# Fitting a nanobody to ribose 5-phosphate isomerase B

How do you grip a patch of helices and loops where greasy side chains sit among polar and charged ones? A binder must cover the nonpolar surface while compensating any polar groups that lose their water. Our target is bacterial ribose 5-phosphate isomerase B, and our binder is a nanobody with three recognition loops, CDR1 to CDR3. All structures and binding outcomes here come from computation, not measurement.

Target sequence: MRVALAADHAGVTLKELVKPVLDEMGVTYEDFGTHSMEAVDYPDFAARVARDVAGGRSDRGILVCGTAIGMAMAANKVRGIRAAPVGDLATARLSRSHNDANILALGARVTPTDLALAIVRAFLTTTFEGGRHERRVRKIAALEDGAALERPMSSSSAVSHTS

Starting nanobody: QVQLVESGGALVQPGGSLRLSCAASGFTFRPLKDSWYRQAPGKEREWVAAILVETGGTSYEDSVKGRFTISRDDARNTVYLQMNSLKPEDTAVYYCARIVLEDGFPEMYWGQGTQVTVSS

Here is the predicted structure of the unmutated complex.
Amino acid sequence: MRVALAADHAGVTLKELVKPVLDEMGVTYEDFGTHSMEAVDYPDFAARVARDVAGGRSDRGILVCGTAIGMAMAANKVRGIRAAPVGDLATARLSRSHNDANILALGARVTPTDLALAIVRAFLTTTFEGGRHERRVRKIAALEDGAALERPMSSSSAVSHTS
Amino acid sequence: QVQLVESGGALVQPGGSLRLSCAASGFTFRPLKDSWYRQAPGKEREWVAAILVETGGTSYEDSVKGRFTISRDDARNTVYLQMNSLKPEDTAVYYCARIVLEDGFPEMYWGQGTQVTVSS
Repeated sequence: MRVALAADHAGVTLKELVKPVLDEMGVTYEDFGTHSMEAVDYPDFAARVARDVAGGRSDRGILVCGTAIGMAMAANKVRGIRAAPVGDLATARLSRSHNDANILALGARVTPTDLALAIVRAFLTTTFEGGRHERRVRKIAALEDGAALERPMSSSSAVSHTS
Repeated sequence: QVQLVESGGALVQPGGSLRLSCAASGFTFRPLKDSWYRQAPGKEREWVAAILVETGGTSYEDSVKGRFTISRDDARNTVYLQMNSLKPEDTAVYYCARIVLEDGFPEMYWGQGTQVTVSS
């Protein structure tokens, strides 16, 4: 498993504490920044991670800002991304099992560190359930693809009449 | 009152070695993680190496693996970065950083930096 990781200035410190958890789990990662406390624009960093995940280079992304909300909003503008802003273990697991979320967003100012790290573990170890949830996830994807909806194969392959 | 002070930065030739030190004082909360960062002119600050206080586990950015070693001396409350096989690309201001846990939330503290210049 490979993880793309980023934070804005509010999330840098928590981002640096996520790394030991990934190392302990045997998960490889790439850190897309930021690396200082100087103010940055969170959408730039959300986009780096979201593009890496959408392009298939990373299996999951982890984004950290003050509340998680801005990172999730920005990442969700990238086609193919389902970013979940998560503040507790129940929604961490459900974001994976029901929503097939591929990016976790954490709020460094609103989620205590020990809980945030437990959320990372839960997010990276919970599997998607499929079934009825897969149909709903496809409807999320369809919202991105209004004009680009896939067509059925040609009807010329479809029909033979038998009595 | 909380203070991190780097030292050991110098001008060295390519292939040379340096040891950076970071003396910590005034901390009342136990440290979780000590790190070194660097910043070249006109570039973003980048992570270089880290050491976990509880376990001693270390990690390195790919471009410095095998050349740099981070360590701690708990008795002196000091963090070191041994830099070997230095390259011109290693030229930067090097910063020490420490993460502590305050009231359930992480706080990161920085030193003022020490200049490392690698040139012939």

Numbering runs sequentially along each chain, without an antibody scheme. Each mutant is made from the current lead, the best nanobody so far.

## 1. Binder positions 32 and 104

Q: The starting design has no reliable pose, so its contacts are unknown. What happens with phenylalanine in place of Leu32 in CDR1 and serine in place of Gly104 in CDR3?

A: Predicted binding is reduced. The pose stays uncertain, and neither change can be singled out.

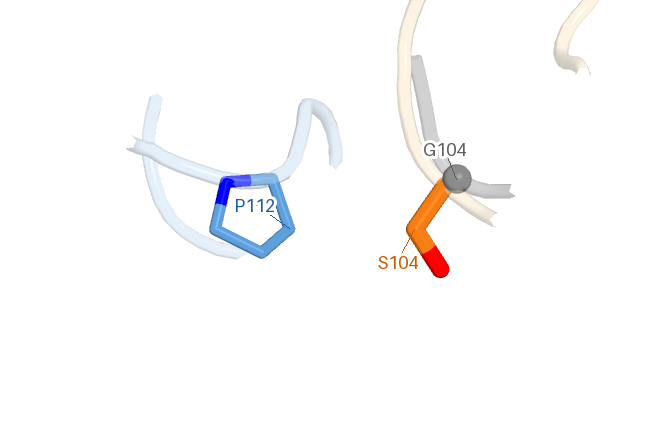
Serine (orange, new) in place of Gly104 (gray, old), with target Pro112 (blue). Here and below, any dashes link polar atoms that lie close in one sampled model; some don't hold up in repeat predictions, and the text doesn't count them.

## 2. Binder position 108

Q: What about leucine in place of Met108 in CDR3?

A: This also reduces predicted binding. Leucine is shorter and branched, but no dependable contacts show whether that matters.

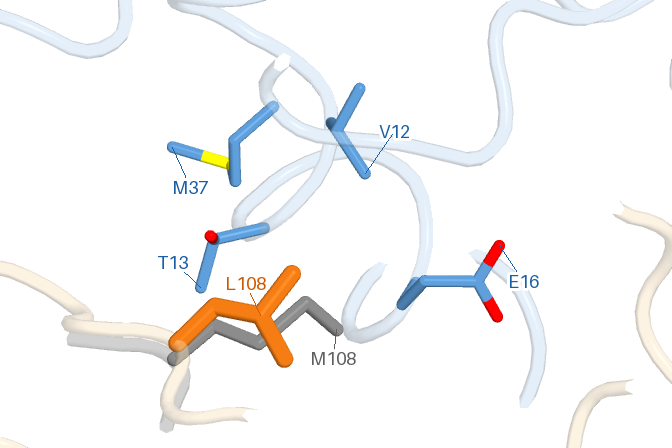
Leucine in place of Met108, with target Val12, Thr13, Glu16 and Met37.

## 3. Binder positions 99 and 106

Q: How does CDR3 take serine in place of Ile99 and asparagine in place of Pro106?

A: Predicted binding is reduced, and the start remains the current lead. Two nonpolar residues become polar, but without a settled pose the cause stays open.

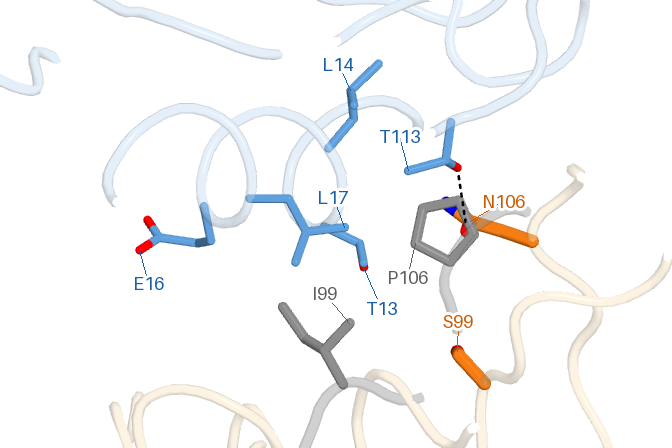
Asparagine in place of Pro106 and serine in place of Ile99, with target Thr13, Leu14, Glu16, Leu17 and Thr113.

## 4. Binder positions 52 and 104

Q: What follows from valine in place of Leu52 in CDR2 and aspartate in place of Gly104 in CDR3?

A: Predicted binding is improved, and both changes carry forward. A credible pose appears: Val52 rests against target Pro20, while the Asp104 backbone makes two hydrogen bonds to target Thr113, one to its backbone. Valine may fit better, or replacing flexible glycine may steady the loop; this mutant cannot separate the two.

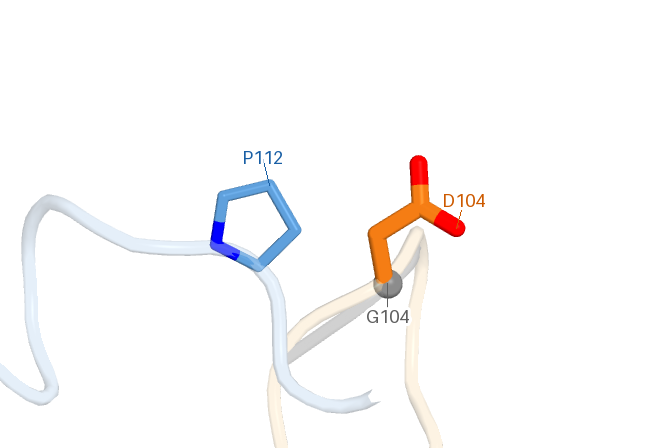
Aspartate in place of Gly104, with target Pro112.

## 5. Binder position 105

Q: In CDR3, Phe105 lies along the target loop of Arg109, Val110, Thr111 and Pro112. What does isoleucine in place of Phe105 do?

A: Predicted binding is greatly reduced, and the pose becomes uncertain. A smaller, branched side chain probably cannot cover the loop as the flat ring does.

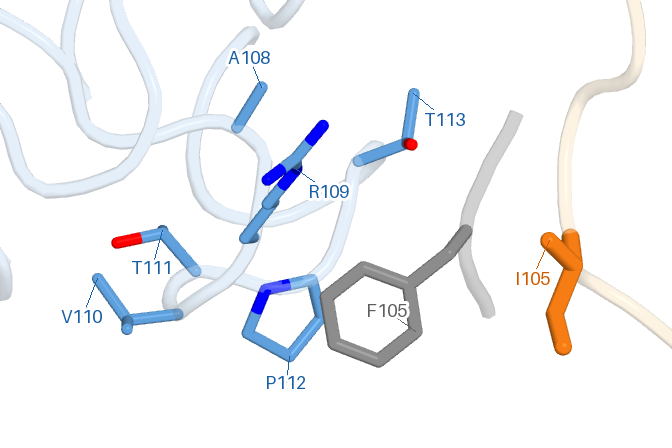
Isoleucine in place of Phe105, with target Ala108 through Thr113.

## 6. Binder position 101

Q: Leu101 in CDR3 touches target Thr113. What do you expect from isoleucine in place of Leu101?

A: The change reduces predicted binding. Isoleucine still touches Thr113, so the contacts do not explain the loss.

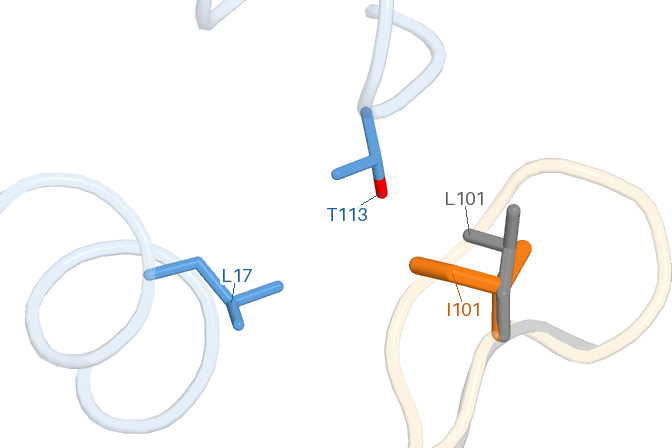
Isoleucine in place of Leu101, with target Leu17 and Thr113.

## 7. Binder position 108

Q: In the current lead, Met108 nestles against target Thr13, Glu16 and Met37. How does serine in place of Met108 fare?

A: Predicted binding is reduced, with no trustworthy pose. Serine is probably too short to span the target's helix and neighbouring loop.

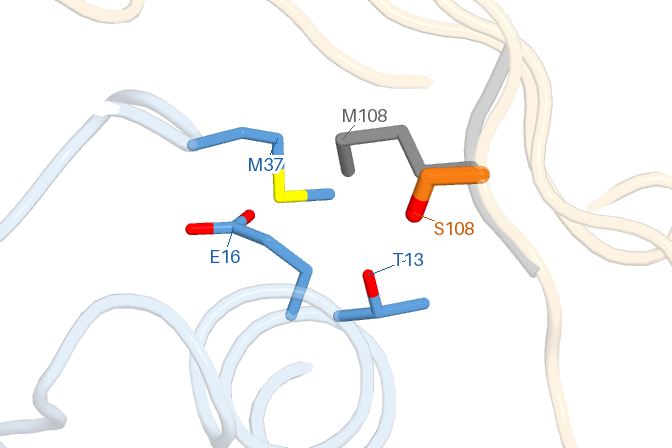
Serine in place of Met108, overlaid on the earlier pose, with target Thr13, Glu16 and Met37.

## 8. Binder position 102

Q: Glu102 in CDR3 makes no lasting contact with the target. What happens when the charge reverses, with arginine in place of Glu102?

A: Predicted binding is improved, making this mutant the current lead. Arginine finds no steady partner either, while binder Phe105 loses touch with target Arg109, and binder Met108 with target Met37. The contacts do not explain the gain; longer-range electrostatics is one possibility.

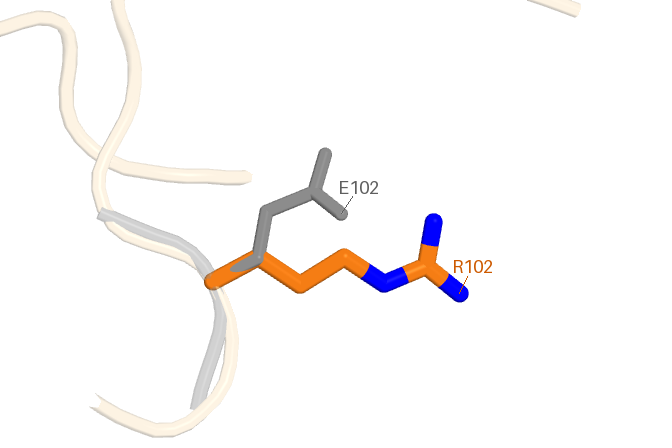
Arginine in place of Glu102, with no target residue near enough to draw.

## 9. Binder positions 99 and 105

Q: Binder Ile99 meets Thr13, Glu16 and Leu17 on a target helix, while Phe105 covers target Val110, Thr111 and Pro112. What about tyrosine in place of Ile99 and glutamine in place of Phe105?

A: Together they sharply reduce predicted binding, leaving no clear pose. Tyrosine may crowd the helix, and glutamine may sacrifice the ring's packing; either could be responsible.

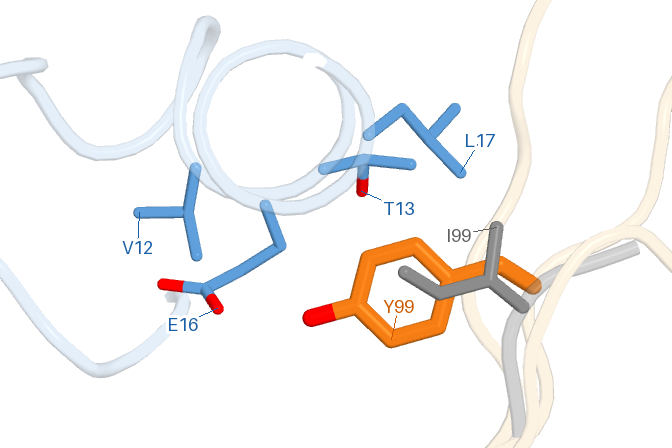
Tyrosine in place of Ile99, with target Val12, Thr13, Glu16 and Leu17.

## 10. Binder positions 101 and 105

Q: Binder Leu101 leans on target Thr113, next to the loop that Phe105 covers. What comes of serine in place of Leu101 with glutamine in place of Phe105?

A: Predicted binding is greatly reduced, and the nanobody cannot be placed reliably. Lost nonpolar packing is a likely cause, though each change's share is unknown.

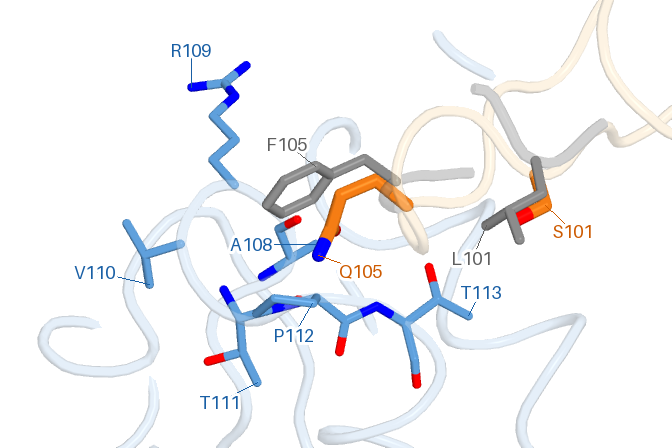
Glutamine in place of Phe105 and serine in place of Leu101, overlaid on the earlier pose, with target Ala108 through Thr113.

## 11. Binder position 101

Q: Suppose the side chain touching target Thr113 grows instead. How does tyrosine in place of Leu101 do?

A: It strongly reduces predicted binding, and the pose is again in doubt. Since isoleucine also falls short, this position seems to prefer leucine's particular size and shape.

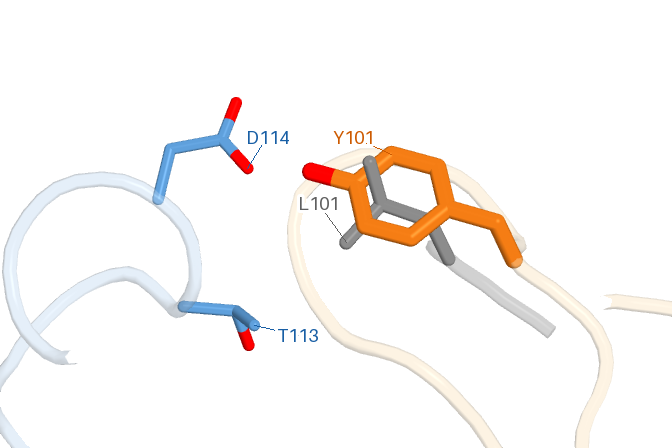
Tyrosine in place of Leu101, with target Thr113 and Asp114.

## 12. Binder position 105

Q: With Arg102 in the binder, Phe105 contacts only target Val110, Thr111 and Pro112. What does isoleucine in place of Phe105 do in this setting?

A: Once more, predicted binding is greatly reduced and no convincing pose emerges. The same result in two backgrounds suggests that greasiness alone cannot replace the ring.

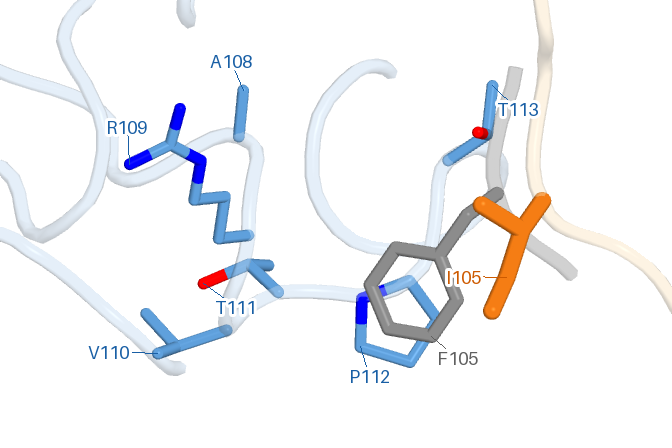
Isoleucine in place of Phe105, overlaid on the earlier pose, with target Ala108 through Thr113.

## 13. Binder positions 105 and 108

Q: Binder Phe105 covers that same loop, and Met108 now touches target Val12, Thr13 and Glu16. What about serine in place of Phe105 and leucine in place of Met108?

A: Predicted binding is steeply reduced, with the pose unresolved. Losing the ring is a plausible cause, but Leu108 alone is unfavorable in the starting design, so both may contribute.

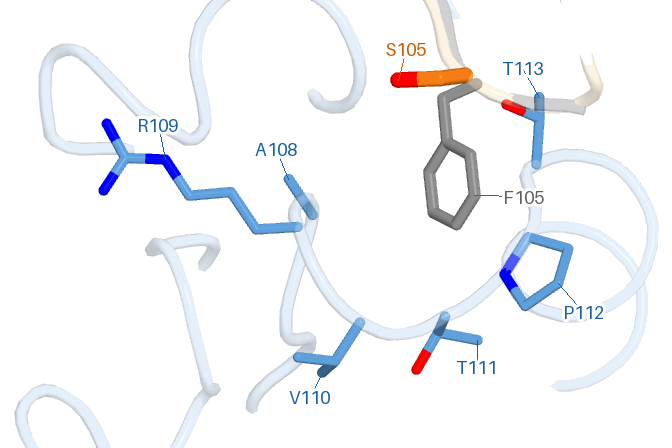
Serine in place of Phe105, overlaid on the earlier pose, with target Ala108 through Thr113.

## 14. Binder position 107

Q: Glu107 in CDR3 only grazes target Thr13. What is the effect of serine in place of Glu107?

A: Predicted binding is reduced. Serine brushes Thr13 too, so the contacts offer no explanation; glutamate's charge or its effect on loop shape may matter.

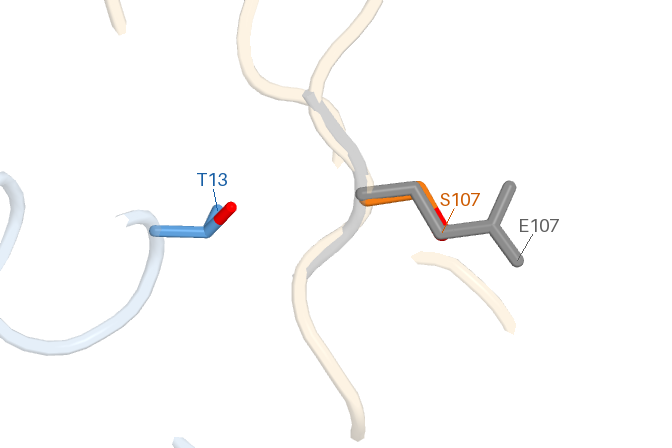
Serine in place of Glu107, with target Thr13.

## 15. Binder position 106

Q: Pro106 in CDR3 sits against target Thr13, Leu14 and Leu17. What happens with alanine in place of Pro106?

A: The change improves predicted binding and is kept. Ala106 instead touches target Thr113 and hydrogen-bonds to it through the binder backbone. Binder Met108 regains target Met37, while Asp104 keeps only its backbone-to-backbone bond with Thr113. Alanine has the backbone NH that proline lacks, which may permit the new bond. Asparagine has one too, but its earlier loss comes alongside Ser99 and in a different background.

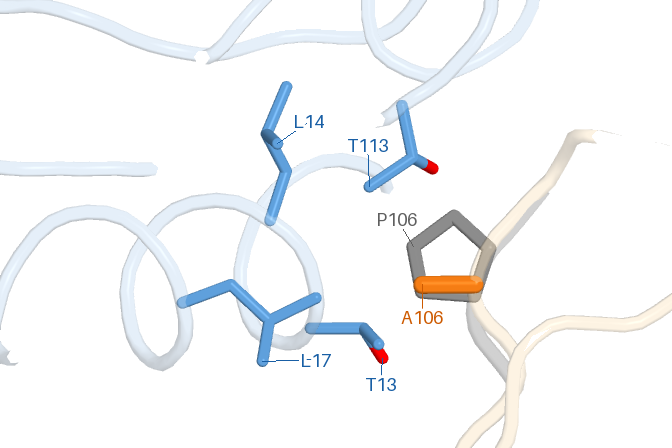
Alanine in place of Pro106, with target Thr13, Leu14, Leu17 and Thr113.

## What this target wants

Mutant 15 is the best overall, carrying Val52, Arg102, Asp104 and Ala106. Its modelled interface is confident, and predicted binding is greatly improved over the start.

Final nanobody: QVQLVESGGALVQPGGSLRLSCAASGFTFRPLKDSWYRQAPGKEREWVAAIVVETGGTSYEDSVKGRFTISRDDARNTVYLQMNSLKPEDTAVYYCARIVLRDDFAEMYWGQGTQVTVSS

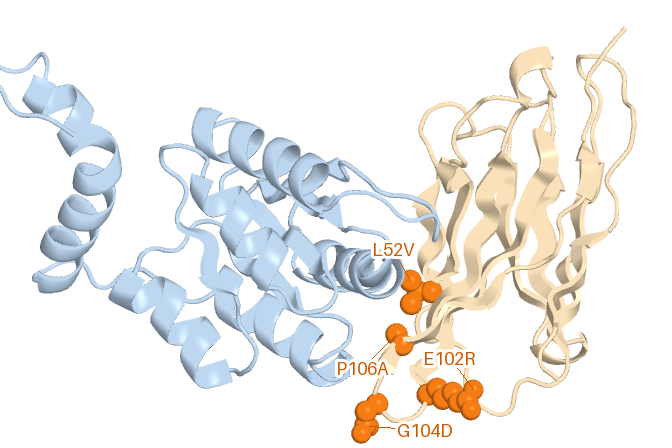
The final complex, with the target pale blue, the binder pale orange and side chains that differ from the start as orange spheres.

The predictions favor an interface carried mainly by CDR3. They favor an aromatic ring at binder position 105, over target Val110 to Pro112, and leucine at 101, against target Thr113. Long, flexible Met108 spans target Val12, Thr13, Glu16 and Met37. Aliphatic Ile99 meets target Thr13 and Leu17, though it is never changed alone. Asp104 and small Ala106 offer backbone hydrogen bonds to target Thr113. Arginine is favored at binder position 102 and glutamate at 107, despite little or no contact.

Around this core, binder Leu32 touches target Leu17, Val52 touches target Pro20, and Lys33 forms a salt bridge with target Glu16 and a hydrogen bond to its backbone. From the nanobody framework, Arg45 meets target Ser36 and Trp110 meets target Met37.

The predictions argue against removing the binder's ring at 105, reshaping Leu101, shortening Met108 or trading Glu107 for serine. Even swaps between similar nonpolar residues reduce predicted binding, which suggests that this surface asks for shape as well as greasiness.